# Designing a minibinder against 5-hydroxyisourate hydrolase

How can one small protein satisfy exposed backbone, hydrophobic side chains and positive charge all at once? That was the problem posed by this site on bacterial 5-hydroxyisourate hydrolase, where a glycine-containing strand, leucines, arginines and the end of the chain lay close together.

Target sequence: MSAVTTHVLDAAQGKPAADVAVRLETADGKPLPGGAPSATGRTDADGRCRDLGPDRLDAGDYRLTFDTGEYFDRRGTAAFYPEVSITFRITDPEQHHHVPLLLSPFAYSTYRGS

Starting binder, 72 residues: SNDEEKYKVRTIRLDPKGTIKKVNDFLFDSIKEAREFAQAMGFKPSEGENEYTKRLNGDTSILRIQKIEEEQ

Computed backbone of the complex, before any changes:
Amino acid sequence: MSAVTTHVLDAAQGKPAADVAVRLETADGKPLPGGAPSATGRTDADGRCRDLGPDRLDAGDYRLTFDTGEYFDRRGTAAFYPEVSITFRITDPEQHHHVPLLLSPFAYSTYRGS
Amino acid sequence: SNDEEKYKVRTIRLDPKGTIKKVNDFLFDSIKEAREFAQAMGFKPSEGENEYTKRLNGDTSILRIQKIEEEQ
Repeated sequence: MSAVTTHVLDAAQGKPAADVAVRLETADGKPLPGGAPSATGRTDADGRCRDLGPDRLDAGDYRLTFDTGEYFDRRGTAAFYPEVSITFRITDPEQHHHVPLLLSPFAYSTYRGS
Repeated sequence: SNDEEKYKVRTIRLDPKGTIKKVNDFLFDSIKEAREFAQAMGFKPSEGENEYTKRLNGDTSILRIQKIEEEQ
């Protein structure tokens, strides 16, 4: 299981946000474990991205970026944010980090989940 | 064969007259995730562990968590 996972929920429609491109990178531009500059994935039919980089990350700051603009463009919905980036901190590498995104065309929120 | 357990979270927003303004449904893989979503959205427990409420601008929102039964 990847150290970081996410779940994107379309709050305007009350449904999962499927097929959203997601990227994980270190906040300081250093490579992820294994040398890649970033890890990428897309949300599934339930709005989840479970395979997003290595199973373990060092303590440090990381950034998730969601291509929410492309998502709303596919649906013909005017939206304010071309993308959403969430910077978060890992303090205990032994813990899993679930970072959901509650998404609307002109607002979003995030929290640390399980 | 066996299906994975799921938890449906239904939110219902009511105006001050009690008229339904909006209904949303979300699926989660565990009761823990469903409760975390409720807490993150500002809901507080009302009756038992499966119902939550929130008041906003005169409206009342109700959140109910229902385990989806296993399919055979």

All structures and binding outcomes here were computed, and none was measured.

The binder's second strand ran past target Ala12, Gly14, Leu9 and His7. A following loop faced Arg48 and Arg50, and the binder's helix covered Leu102, Tyr111 and the terminal Gly113 and Ser114. Each mutant was made from, and compared with, the best design so far, called the working design.

## The second strand and the helix

For the Phe26→Thr, Ala40→Phe, Met41→Leu mutant, predicted binding weakened. The original residues had rested against target Leu9 and Gly14, Tyr111, and Leu102, respectively, and the mutant could not be placed reliably. Lost aromatic surface or crowding near Tyr111 might have been responsible, but the mutations were not separated.

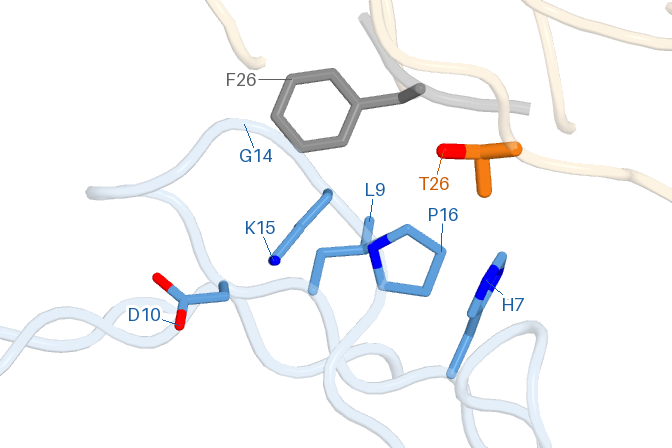
Phe26→Thr near target His7, Leu9 and Gly14, with the old side chain gray, the new one orange and target residues blue. These views use one predicted model apiece and draw its polar contacts as dashes; the text counts only contacts that most of the models share.

Arg35→Ile roughly matched the working design in the prediction. Neither side chain made lasting contact with the target, which probably explained why exchanging a charge for a hydrocarbon mattered so little.

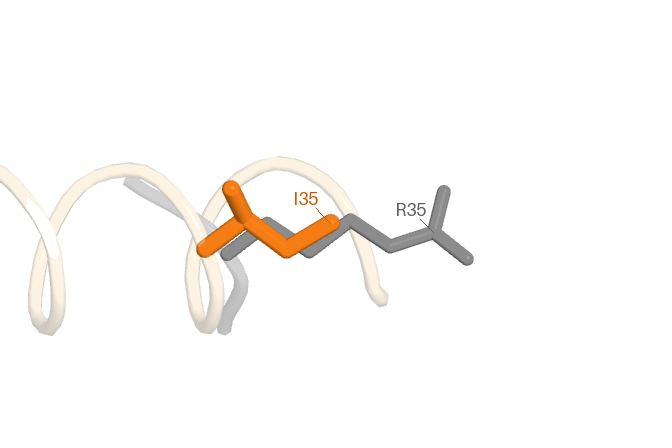
Arg35→Ile, with no target residue close enough to draw.

With Asn24→Ser, the binder was predicted to bind far better. Serine lay against target Gly14 as asparagine had, but binder Asp25 now formed a backbone-to-backbone hydrogen bond with Gly14, and Phe26 reached target Lys15. The change apparently let the strand settle against the target's backbone. This mutant became the working design.

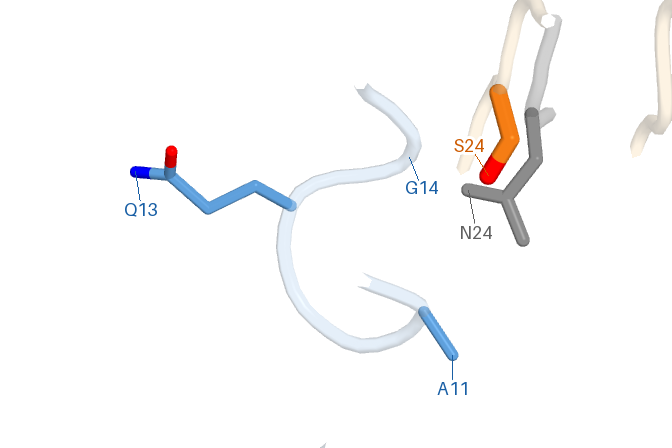
Ser replacing Asn24 beside target Ala11, Gln13 and Gly14.

For Ser24→Met with Leu27→Lys, computed binding held about steady. Methionine touched target Ala11 as well as Gly14, and binder Lys22 gained packing against Ala12. Position 27 still only grazed the target. The added contact brought no net benefit, and Ser24 stayed.

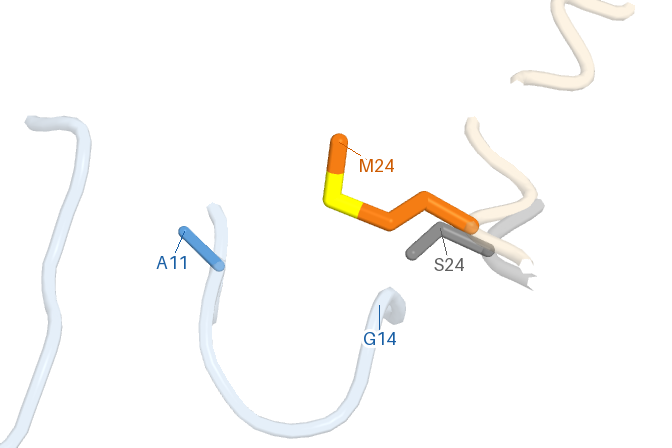
Ser24→Met beside target Ala11 and Gly14.

## Around the target's Leu9 and Arg48

Phe26→Tyr with Glu33→Pro fell far short of the working design in the prediction. Phe26 had covered target Leu9, Gly14 and Lys15, while Glu33 had formed a salt bridge with Arg48 and touched Ser114. The binder now adopted a different pose, with Tyr26 against target Ala36, Ala39 and Gly53 and Pro33 out of steady contact. Proline removes the charge and can distort a helix, although the tyrosine hydroxyl may also have contributed.

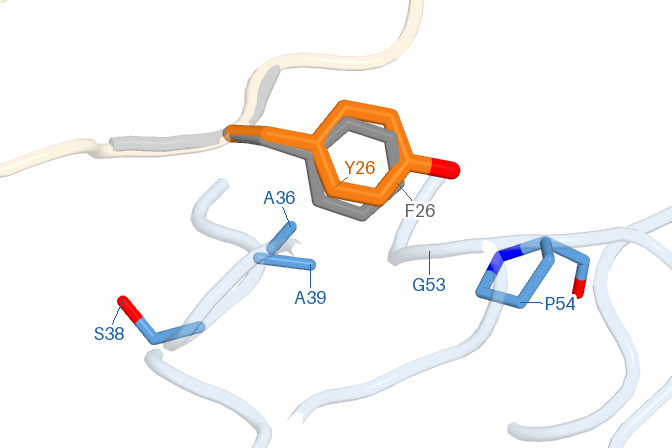
Phe26→Tyr near target Ala36, Ala39 and Gly53, with the old binder laid onto the new pose.

Given Leu27→Phe and Glu33→Tyr, the binder was expected to bind far worse. No dependable pose emerged. Leu27 had only skimmed target His7, Asp46 and Arg48, so the likelier cause was the loss of Glu33, whose charge pairing with Arg48 tyrosine could not reproduce.

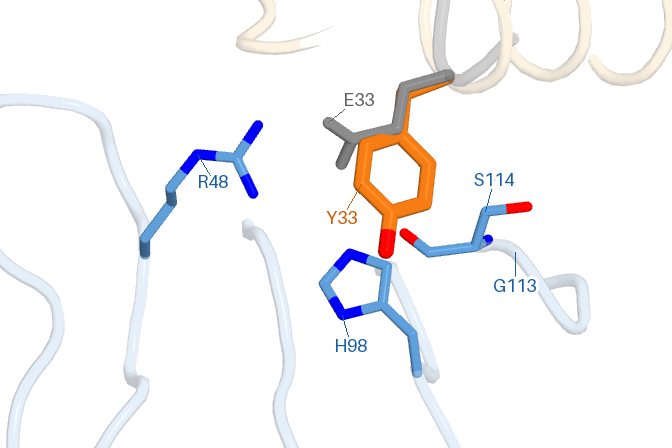
Glu33→Tyr, laid onto the earlier pose, near target Arg48, His98 and Ser114.

For Phe28→Leu, Asp29→Leu and Phe37→Trp together, predicted binding dropped sharply. Phe28 had packed against target His7 and Leu9, Asp29 had paired with Arg48 and Arg50, and Phe37 had contacted Leu9 and Leu102. The mutant had no convincing placement. With packing and charge altered together, no single mutation could be blamed.

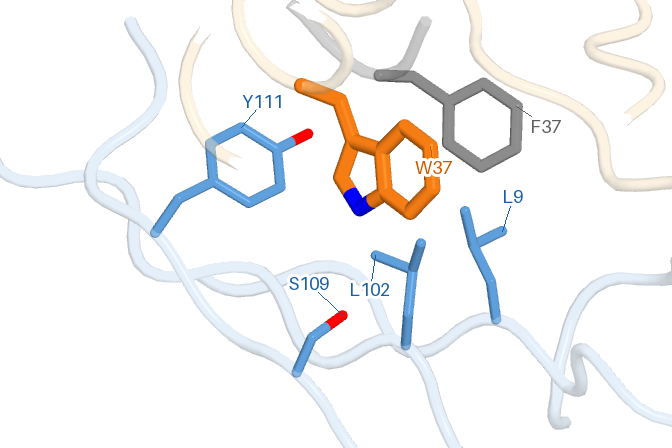
Phe37→Trp among target Leu9, Leu102, Ser109 and Tyr111.

## The rim and outlying positions

Glu47→Lys was computed to perform about as well as the working design. This loop position made no persistent target contact with either charge, so the reversal probably went unfelt at the interface.

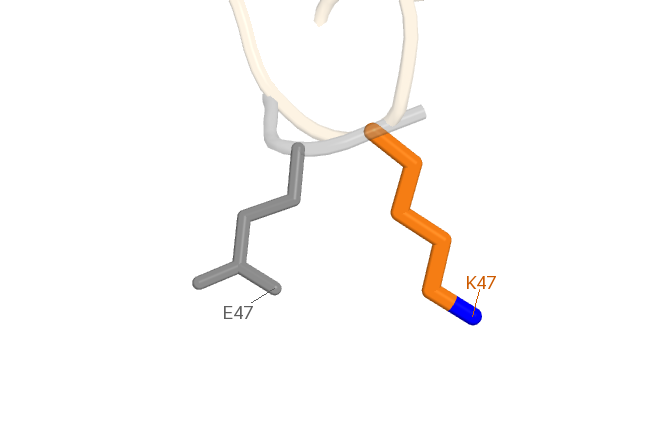
Glu47→Lys, with no target residue in drawing range.

With Asp3→Tyr and Asp25→Glu, the binder was predicted to bind better. Position 3 remained off the interface, and Glu25 kept the backbone hydrogen bond to target Gly14. Glutamate generally suits strands better than aspartate, but the contacts did not explain the gain. Both mutations were carried forward.

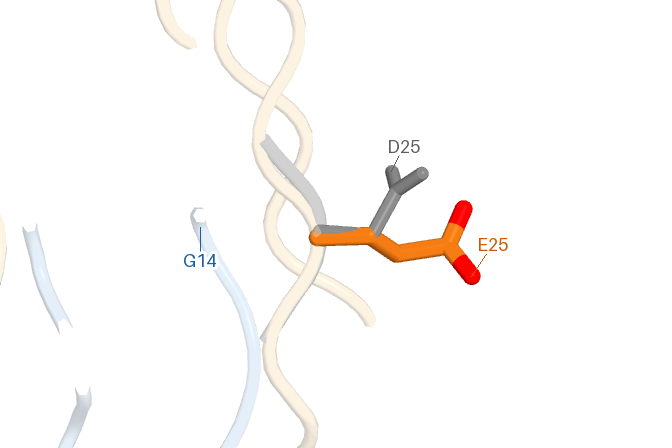
Asp25→Glu next to target Gly14.

For Lys22→Gln, Glu33→Trp and Glu36→Gln, modelled binding weakened greatly. Lys22 had hydrogen-bonded to the backbone of target Ala11 and Ala12, Glu33 had paired with Arg48, and Glu36 had packed against Gly113 and hydrogen-bonded to Ser114. The mutant's position was left uncertain, plausibly because several polar anchors were disturbed at once.

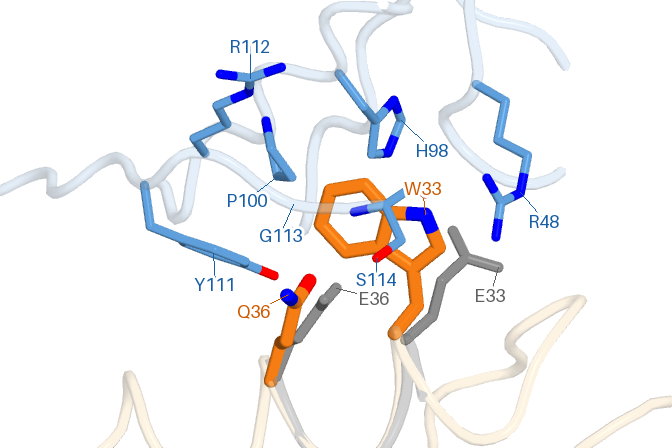
Glu33→Trp and Glu36→Gln, laid onto the earlier pose, near target Arg48, His98, Gly113 and Ser114.

Leu27→Lys, now on its own, outperformed the working design in the prediction. Like leucine, lysine merely brushed target His7, Asp46 and Arg48. A positive charge may have suited this rim position near Asp46, though no salt bridge appeared. Lys27 was kept. Its earlier neutral result had come alongside Met24 and in a different background.

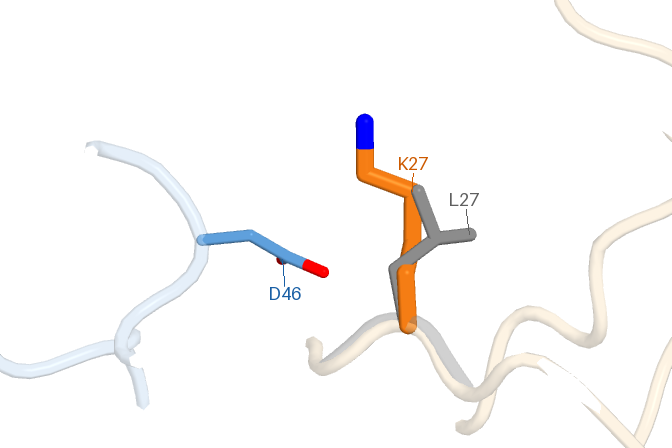
Leu27→Lys near target Asp46.

## The target's tail and hydrophobic patch

With Lys32→Leu and Glu36→Arg, the binder was expected to bind far worse. Leu32 still touched target Ser114. Arg36 hydrogen-bonded to the Gly113 backbone but lacked glutamate's hydrogen bonds to Ser114, while binder Glu33 left Ser114 and bonded to target His98. Losing the polar hold on the terminal serine was a plausible cause.

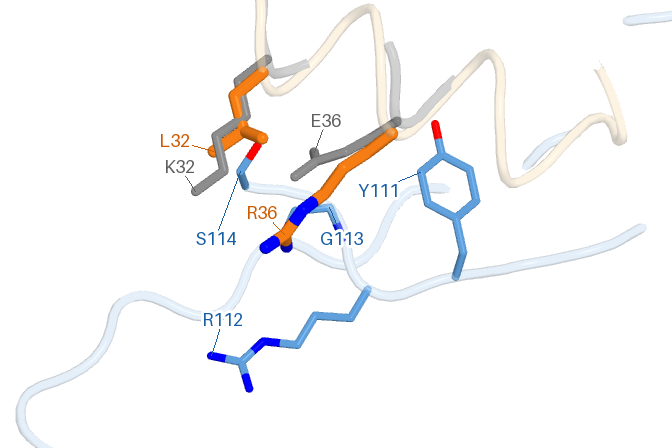
Lys32→Leu and Glu36→Arg beside target Tyr111, Arg112, Gly113 and Ser114.

For Phe28→Lys, predicted binding fell steeply. The ring had lain against target His7 and Leu9, and without it no trustworthy pose was found. Lysine offered little flat, nonpolar surface and would have brought positive charge near target Arg48. This single mutation suggested that the ring was an anchor.

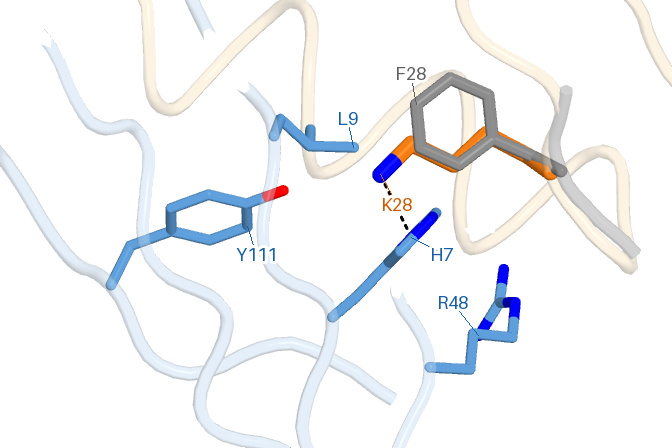
Phe28→Lys among target His7, Leu9, Arg48 and Tyr111.

Ala40→Leu greatly underperformed the working design in the prediction. Leucine still packed against target Tyr111, but binder Asp29 gained packing against Arg48, and binder Glu70 came near the like-charged target Asp46. The extra bulk may have nudged the binder out of its seat, consistent with the earlier mutant containing Phe40.

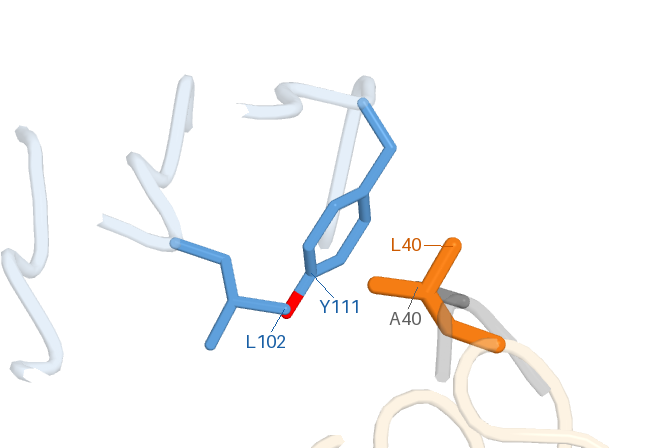
Ala40→Leu against target Leu102 and Tyr111.

## The two flanks, from target Ala11 to Ser114

With Lys22→Arg, the binder was predicted to bind worse. Arginine preserved the hydrogen bond to the backbone of target Ala11 but lost the packing against Ala12. Keeping the charge was evidently insufficient, and the fit against this loop may have mattered more.

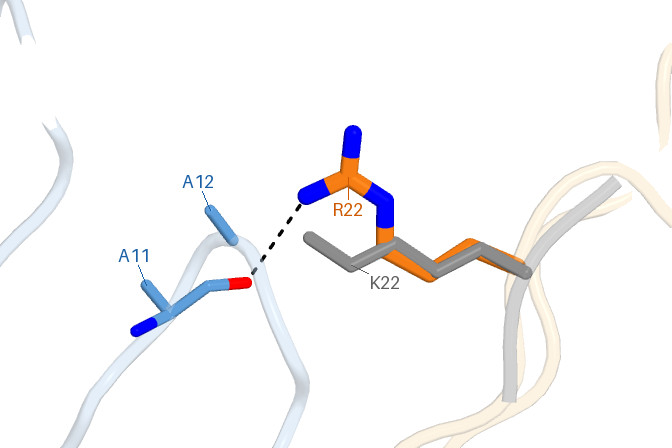
Lys22→Arg beside target Ala11 and Ala12.

For Glu36→Thr, computed binding declined. Threonine still hydrogen-bonded to target Ser114 but lost the bond to its backbone, and it packed against Tyr111 and Gly113. Binder Phe37 and Met41 also gained contact with Tyr111, while Phe28 left Leu9 and Phe37 left Leu102. The shorter side chain seemed to shift the packing across the interface.

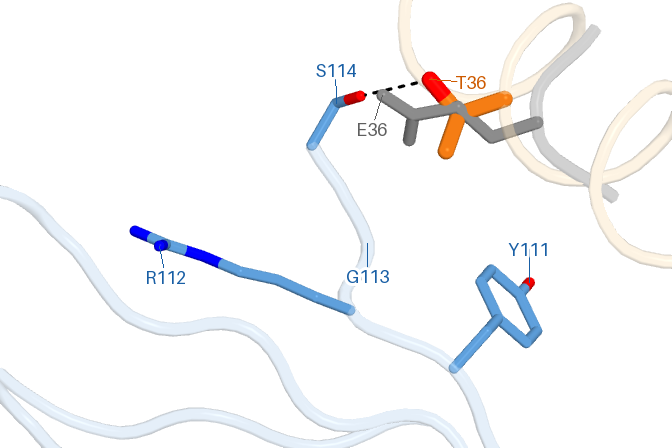
Glu36→Thr near target Tyr111, Gly113 and Ser114.

Ser24→Lys trailed the working design in the prediction. Lysine added packing against target Ala11 and Ala12 and hydrogen-bonded to the Ala11 backbone. However, binder Lys22 lost its own bond there, and Glu25 lost its backbone bond to Gly14. Since methionine had been tolerated, length alone was an unlikely cause. The new amine may instead have competed with Lys22 and disturbed the strand.

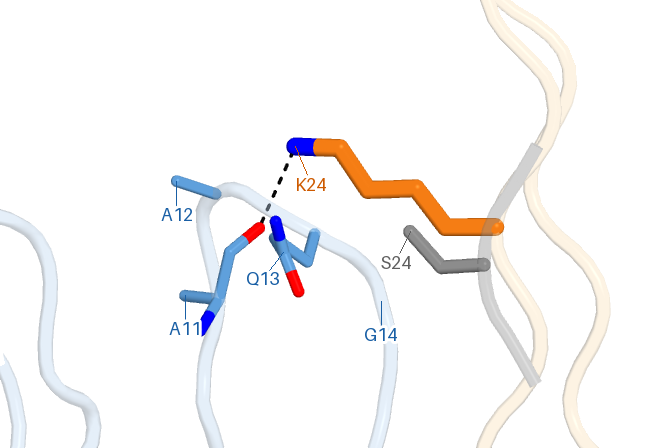
Ser24→Lys along target Ala11, Ala12, Gln13 and Gly14.

With Lys22→Phe, the binder was expected to bind about equally well. The hydrogen bond to target Ala11 disappeared, but the ring spread across Ala12, Gln13 and Gly14. Broader packing apparently compensated, in keeping with the arginine result. Lys22 was retained.

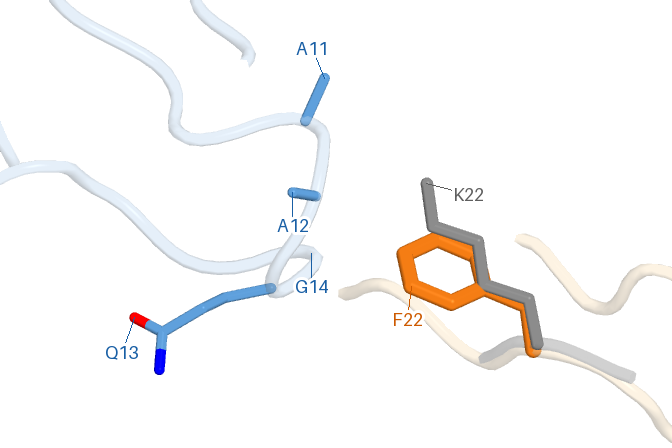
Lys22→Phe over target Ala11, Ala12, Gln13 and Gly14.

For Ile12→Val, Lys32→Gln and Phe37→Ala, predicted binding strengthened. Position 12 stayed away from the target. Gln32 kept lysine's packing against target Ser114 and added a hydrogen bond to it. Ala37 gave up the ring's contacts with Leu9 and Leu102 and only grazed Tyr111. The new bond or relief of crowding could have helped, but neither was isolated. All three mutations were kept.

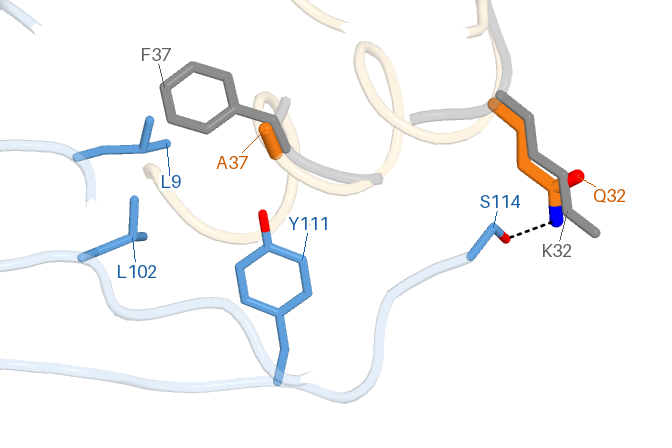
Lys32→Gln and Phe37→Ala near target Leu9, Leu102, Tyr111 and Ser114.

## What the site asked of a binder

The best design overall carried Asp3→Tyr, Ile12→Val, Asn24→Ser, Asp25→Glu, Leu27→Lys, Lys32→Gln and Phe37→Ala. It was predicted to bind far better than the starting binder, with a confidently modelled interface, although binder Lys6 remained near the like-charged target Arg50.

Final sequence: SNYEEKYKVRTVRLDPKGTIKKVSEFKFDSIQEAREAAQAMGFKPSEGENEYTKRLNGDTSILRIQKIEEEQ

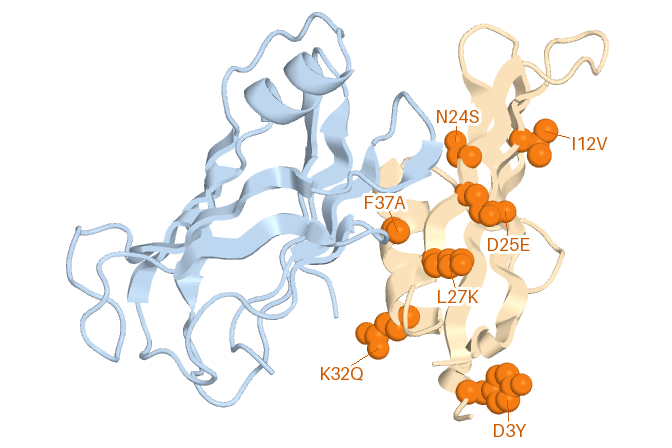
The final complex, with the target pale blue, the binder pale orange and side chains that differ from the start as orange spheres.

The predictions favored a binder strand whose backbone at position 25 hydrogen-bonded to target Gly14. Serine at 24 supported this arrangement, and position 22 needed to fit against Ala12, as lysine or phenylalanine did. Phe26 and Phe28 supplied the packing around target Leu9, with direct evidence for Phe28, while lysine suited the rim at 27.

They also favored the acidic Asp29 and Glu33 opposite the target's arginines, although these were only ever changed alongside other residues. Polar Gln32 and Glu36 held the terminal Ser114, a small Ala40 fitted against Tyr111, and Met41 covered Leu102. A ring at 37 was dispensable in the final combination.

The changes to avoid, by these predictions, were lysine at 24 or 28, arginine at 22, bulk at 40, and replacements that removed the charge at 33 or loosened position 36's hold on Ser114.